A phenylalanine on a loop of the Mesorhizobium sp. dienelactone hydrolase offers its ring to a binder, with a tryptophan and a methionine beside it. The binder here is a 67-residue minibinder. All structures and changes in binding come from a computational model of the interface, and none is measured.

Target sequence: MSGLQRQGRLAGRLDLTRIGRAGHSYGGVSTMVAAGQRMGPGGQWSFKEPRIRAGLVMSPNIPIQGGVLVALYRDIRIPLFHITGTRDGNAVPGNKEFDPIQRTLLYEALTIPHQYLLVLERADHNSFSGLKYEPHAHGPADETRYTRVVQDGAVSFFDAYLNGKTAALAALRHEFQSSLEPTDRFEWK

Starting binder sequence: MELVDIFESEGLKAIIVKLDDDTLFTQVVDKDKNILDAEIIDENTGIEYSPEDVTDPELLKEVLKYA

Co-folded model of the target and the binder:
């Protein structure tokens, strides 16, 4: 996951005009700023990185400044893949109550096309961290499934939008859902 | 405190740090190191607190060292 956050630093191996970025939780904030989420009062400052052409955000945070989400996202013009889980609540046990549905609000607020949402049944905050040492409310088969599904989705998404592979786009839009459980949610616009 | 990222555009820097397991802090500074904005983001809720809620001058100064 962290390797996808490297941009512009890998000498000579990447097309510097088309870079993808991915982040989980805190890394998702950096991904959104790079994608064009504006900062400051009224969203007055942009730190958008035009070379970022696609982004993937796991367990996204929703900045709520008086409920004006759309104003902060007005400069986002790139494909984003939003990934969360039905149990993706508090990052730290015993902390504030948090409704996991709130992690879908970024996707819902974006009105531009090429946005993707995946909500995995029973996945919690640590299901996407890459850390497998902590107990989960789900079993080992779920851990294997989440890893496979997220990897497959991410590969198809970045191949489609960074490398222009039409077969990857078709796979993402028309085949990917067949690998999900009926209680998972996958949609795009 | 852990540095998450620094962005720079048109003479401004946005500095993002992790304060603890569920709290991010963002600070926007200009080229003269004037602090133009500071926000706390609760990771669990995504709620941002306005600059008037950030009253710890030692935090502001410590983050400024990344500028």
């Amino acid at each position: 996951m962290s390797g996808l956050q490297r941009q512009g630093r890998l000498a000579g191996r990447l097309d510097l005009t088309r870079i993808g970025r991915a982040g989980h939780s805190y890394g998702g904030v950096s991904t959104m700023v790079a994608a064009g989420q504006r900062m400051g009062p009224g969203g007055q400052w942009s730190f958008k990185e035009p070379r970022i052409r696609a982004g993937l955000v796991m367990s996204p945070n929703i900045p709520i400044q008086g409920g004006v989400l759309v104003a902060l996202y007005r400069d986002i013009r790139i494909p984003l893949f939003h990934i969360t889980g039905t149990r993706d609540g508090n990052a730290v046990p015993g902390n504030k109550e948090f409704d996991p549905i709130q992690r879908t609000l970024l996707y819902e607020a974006l009105t531009i096309p090429h946005q993707y949402l995946l909500v995995l049944e029973r996945a919690d905050h640590n299901s996407f961290s890459g850390l497998k040492y902590e107990p989960h409310a789900h079993g080992p088969a779920d851990e294997t499934r989440y890893t496979r599904v997220v990897q497959d989705g991410a590969v198809s998404f970045f191949d489609a939008y960074l490398n222009g592979k039409t077969a990857a786009l078709a796979a993402l839009r028309h085949e990917f859902q067949s690998s999900l459980e009926p209680t998972d949610r996958f949609e795009w616009k | 405190m852990e540095l998450v990222d620094i962005f720079e555009s048109e003479g401004l820097k946005a500095i993002i740090v992790k304060l603890d397991d569920d709290t991010l802090f963002t600070q926007v500074v200009d080229k003269d190191k004037n602090i133009l904005d500071a926000e706390i983001i609760d990771e669990n809720t995504g709620i941002e607190y306005s600059p008037e809620d950030v009253t710890d001058p030692e935090l502001l100064k410590e983050v400024l060292k990344y500028a």

That phenylalanine is the target's F47, and its neighbors are W45 and M39. The binder's strands lie across this patch, while its loops reach toward the target's Y26 and N90. Every mutation below is in the binder.

The first variant changes E to A at position 8, and computed binding holds steady. Both side chains, on strand 1, only graze the target's F47, so the glutamate seems to contribute little.

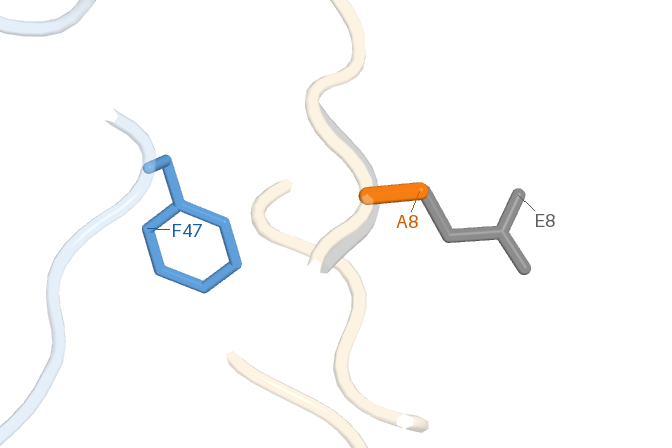
E to A at position 8 beside the target's F47, with the old side chain gray, the new one orange and target residues blue. In every panel, a dashed line is a polar contact in that particular model; the text goes by what most predictions agree on, which may be fewer bonds.

D to E at position 42 and I to V at position 47 together score level with the start. Neither position, on strands 4 and 5, holds a steady target contact before or after. A few contacts elsewhere, including backbone hydrogen bonds to the target's Y26, disappear at no evident cost.

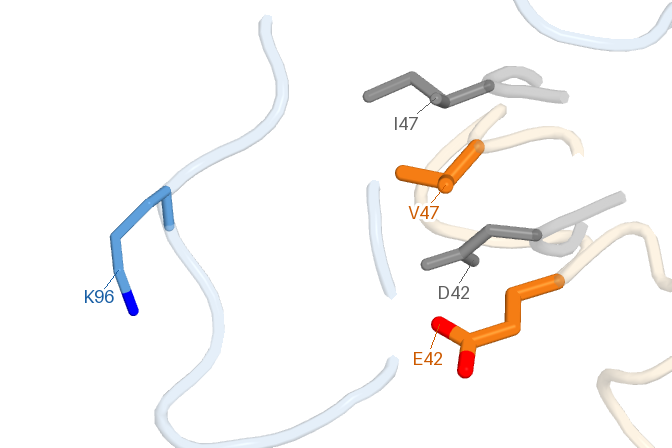
D to E at position 42 and I to V at position 47, with the target's K96.

With D to Y at position 22, predicted binding is about the same. This loop residue keeps its contact with the target's V92 but gives up hydrogen bonds involving Y26 and N95, which suggests they are dispensable here.

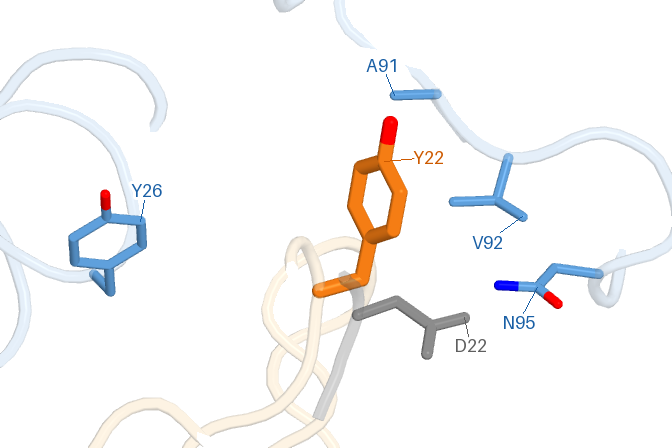
D to Y at position 22, with the target's Y26, A91, V92 and N95.

E to D at position 8 with S to W at position 9 brings a large predicted loss. The model can no longer place the binder reliably. The small serine on strand 1 lies against the target's F47, so tryptophan may be too bulky there, though neither mutation is tested alone.

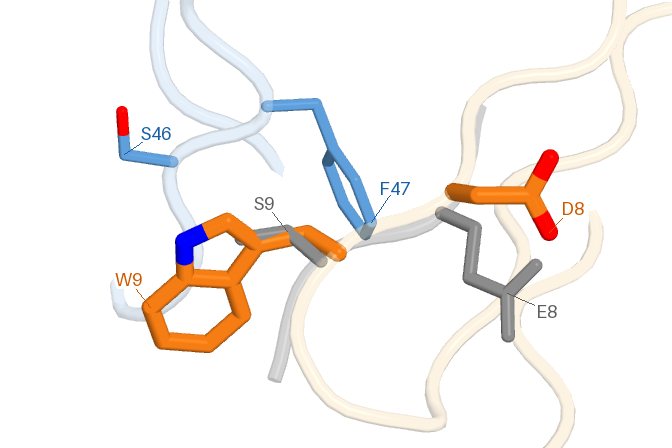
E to D at position 8 and S to W at position 9, with the target's S46 and F47.

Changing K to L at position 13 and E to I at position 43 leaves computed binding where it was. Position 13, on strand 2, just brushes the target's F47 either way. In the loop, isoleucine 43 loses the glutamate's hydrogen bonds to the target's S25 and H125 but still rests against Y26.

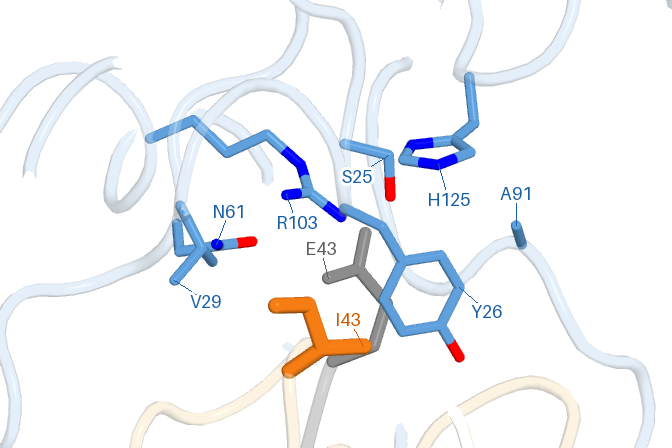
E to I at position 43, with target residues including S25, Y26 and H125.

D to E at position 5, paired with L to A at position 24, makes no predicted difference. On strand 1, the longer acid keeps the salt bridge to the target's R21 and the hydrogen bond to S30, but approaches the like-charged E49. On strand 3, alanine still touches the target's Y26 and no longer reaches V29.

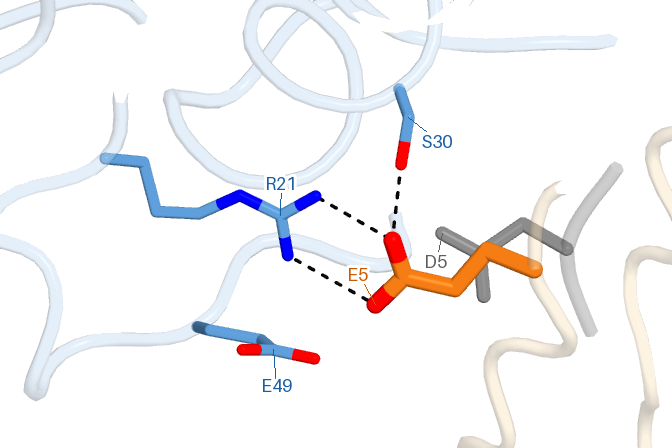
D to E at position 5, with the target's R21, S30 and E49.

A to Y at position 14 scores far below the start. The alanine on strand 2 sits against the target's M39 and F47, and with tyrosine the model finds no dependable binding arrangement. A rigid ring with a polar tip probably does not fit this nonpolar space.

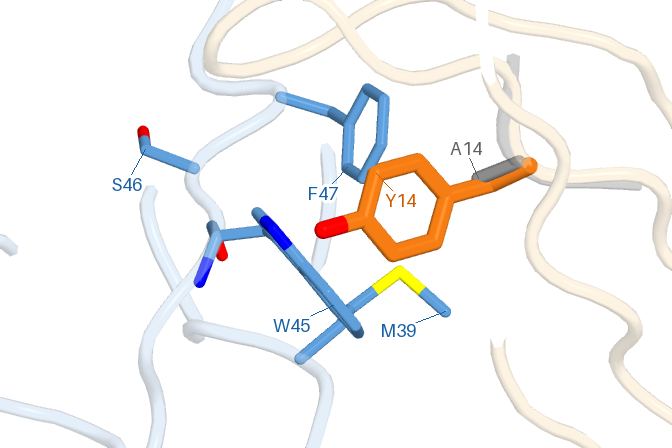
A to Y at position 14, laid onto the earlier design's pose, with the target's M39, W45, S46 and F47.

N to D at position 44 is neutral for computed binding. This loop residue stays against the target's N90 and adds hydrogen bonds to the backbone of A91 and V92. The binder's D22 meanwhile loses its backbone hydrogen bond to Y26, perhaps offsetting them.

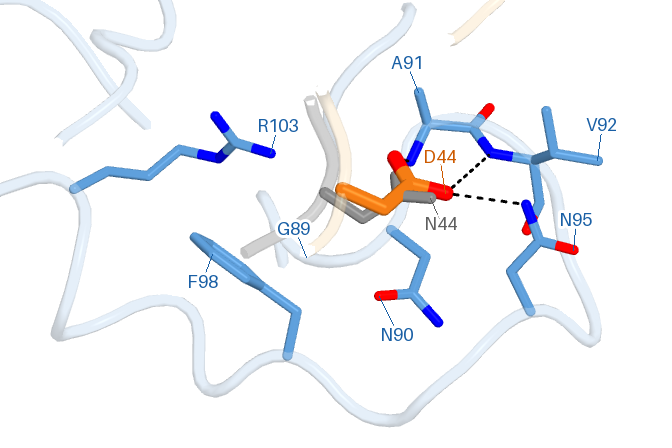
N to D at position 44, with target residues including N90, A91 and V92.

After A to L at position 14, computed binding goes up, and this variant replaces the start as the best design so far. Leucine keeps the contacts with the target's M39 and F47 and extends to V33. The space seems to have room for a flexible aliphatic side chain, though not for tyrosine.

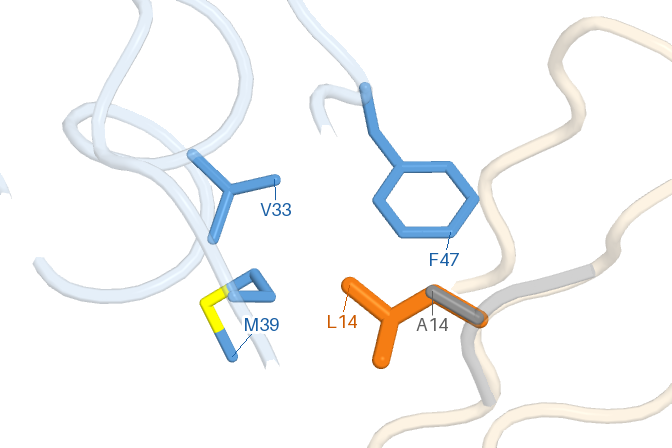
A to L at position 14, with the target's V33, M39 and F47.

Combining E to I at position 43 with N to D at position 44 gives a predicted gain, and both are kept. Isoleucine lies against the target's S25 and Y26, while aspartate hydrogen bonds to the backbone of A91 and forms salt bridges with K96 and R103. Each mutation appeared in a neutral variant earlier, so the benefit may depend on the pairing or on the binder's new L14.

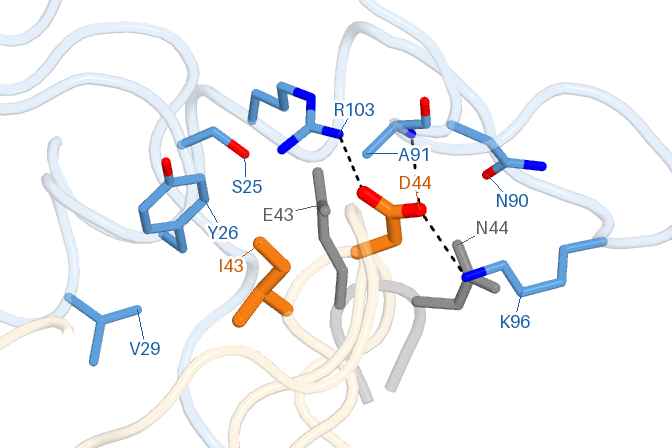
E to I at position 43 and N to D at position 44, with target residues including Y26, A91, K96 and R103.

D to I at position 21 scores about even with the best design so far. The loop aspartate only skims the target's Y26, A91 and V92. The isoleucine variant makes a backbone hydrogen bond to Y26, which needs no particular side chain.

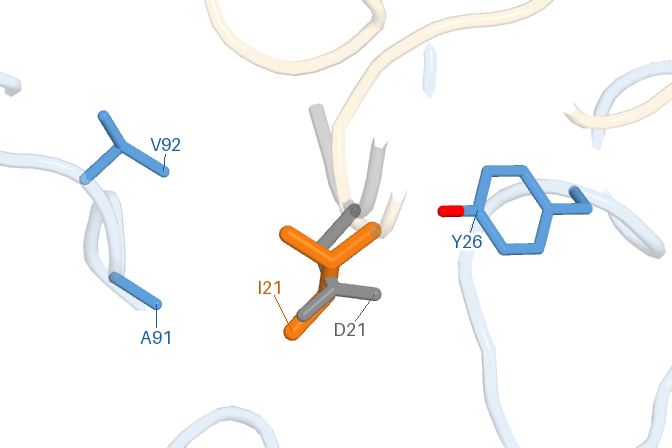
D to I at position 21, with the target's Y26, A91 and V92.

With D to Y at position 44, the binder is predicted to bind much more weakly. Tyrosine retains only the contact with the target's N90, losing F98, the A91 hydrogen bond and the salt bridges to K96 and R103. This positively charged corner appears to suit a compact acid far better than a neutral ring.

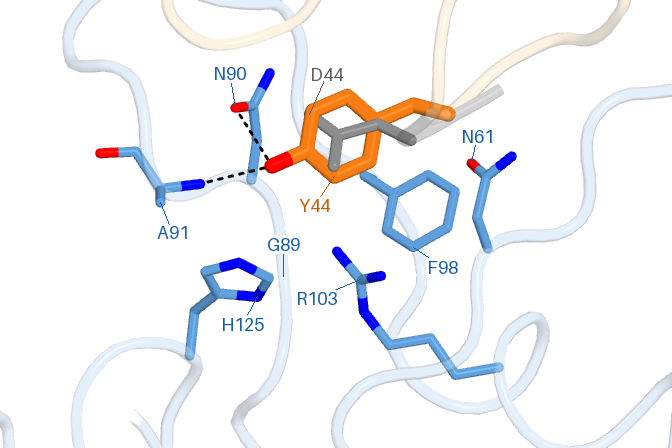
D to Y at position 44, with target residues including N90, A91, F98 and R103.

E to V at position 48 scores above the best design so far and is carried forward. The glutamate on strand 5 has no steady partner in that design, whereas valine meets the target's Q65, and the binder's G46 gains a backbone hydrogen bond with I64. Valine favors strand geometry, so it may help this strand pair with the target's backbone.

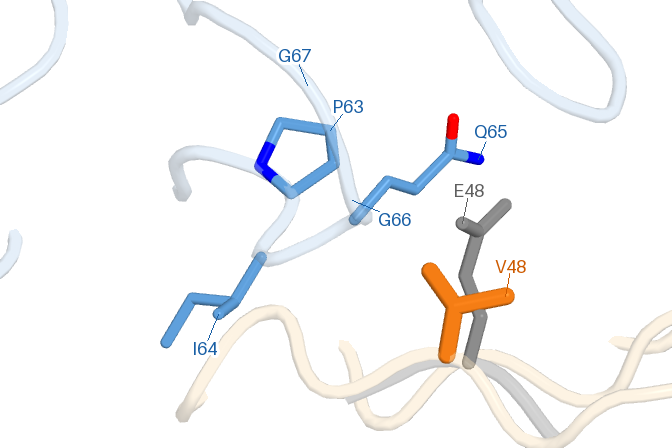
E to V at position 48, with the target's P63 through G67.

Computed binding goes down sharply on changing I to E at position 43 and V to E at position 48. Glutamate 43 hydrogen bonds to the target's S25 and H125, but position 48 loses Q65, and the binder's D22 and D44 both lose their salt bridges to K96. The extra acids may unsettle this region, although their separate shares are unknown.

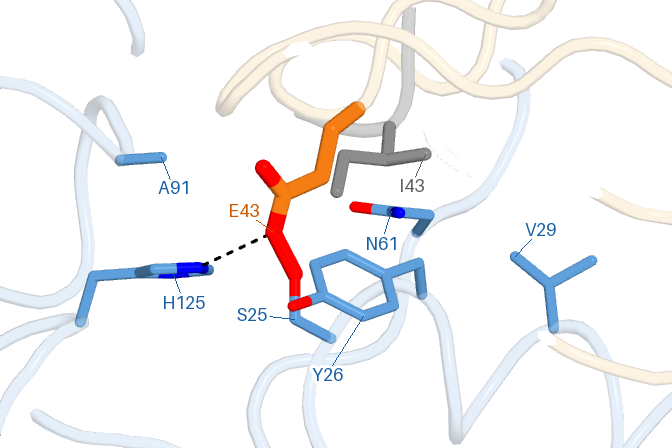
I to E at position 43, with target residues including S25, Y26 and H125.

S to L at position 9 together with G to M at position 46 produces a large predicted loss. The binder adopts a different pose: leucine 9 lands by the target's I64 and F98, and methionine 46 by V33, A34 and F47. Gone are the serine's hydrogen bond to the backbone of the target's S46 and the glycine's pairing with I64. Either larger side chain could be incompatible with the original fit.

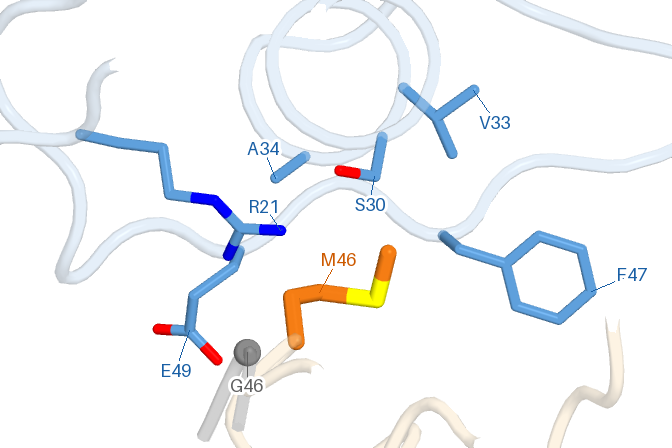
G to M at position 46, with the old binder laid onto the new pose and target residues including V33, A34 and F47.

The variant with V to I at position 28 and I to E at position 47 is predicted to bind more tightly, and becomes the best design so far. On strand 3, isoleucine keeps the target's W45 and also reaches F47. Glutamate 47 only grazes the target's I64 and G66, while the binder's V48 trades its Q65 contact for a backbone hydrogen bond with I64. Fuller packing and better strand pairing are both plausible causes, and neither mutation can take sole credit.

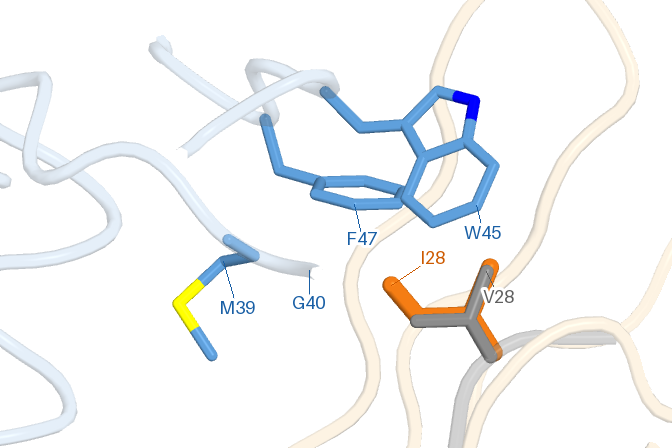
V to I at position 28, with the target's M39, G40, W45 and F47.

E to Q at position 8 plus E to F at position 47 scores below the best design so far. Position 8 still just brushes the target's F47. The new phenylalanine finds no steady partner, and the binder's G46 and V48 lose their backbone hydrogen bonds with I64. Since alanine was tolerated at position 8, the ring disturbing strand 5 is the likelier cause, though it is not isolated.

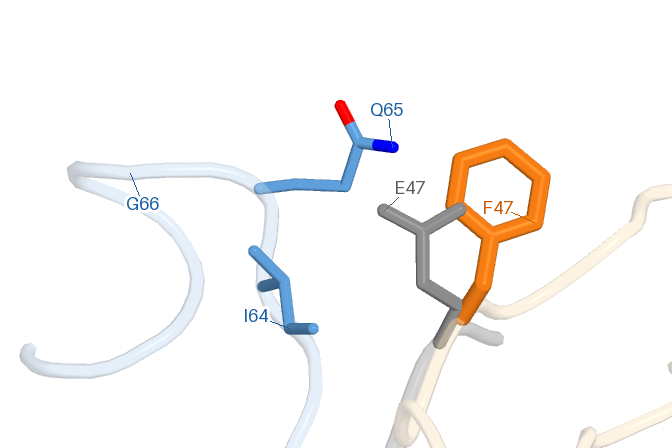
E to F at position 47, with the target's I64, Q65 and G66.

The best design overall carries L14, I28, I43, D44, E47 and V48. It is predicted to bind far more tightly than the start, and its modelled interface is confident.

Final binder sequence: MELVDIFESEGLKLIIVKLDDDTLFTQIVDKDKNILDAEIIDIDTGEVYSPEDVTDPELLKEVLKYA

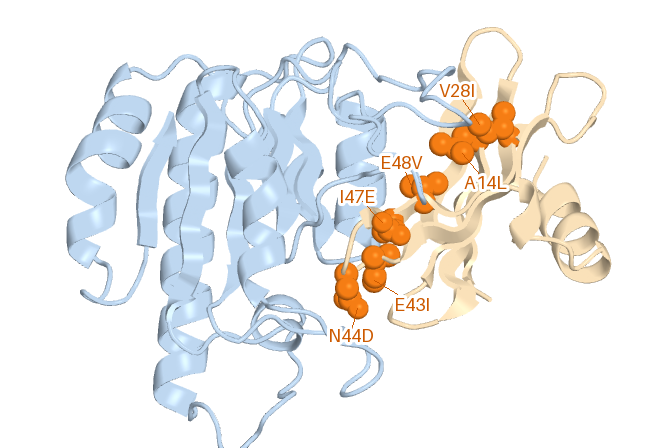
The final complex, with the target pale blue, the binder pale orange and side chains that differ from the start as orange spheres.

The predictions favor nonpolar cover for the target's V33, M39, W45 and F47, supplied by the binder's F7, L12, L14 and I28, with leucine preferred to alanine or tyrosine at 14. They favor an acid at binder position 5 for the target's R21, and aspartate at 44 for K96 and R103, alongside isoleucine at 43 against Y26. On strand 5, they favor glycine at 46 and valine at 48, whose backbones pair with the target's I64 and G66. Binder positions 8, 13, 21 and 22 appear more forgiving. The changes to avoid are tyrosine at 14 or 44 and, on the evidence of paired mutations only, bulk at 9 or 46, phenylalanine at 47, and glutamates at both 43 and 48.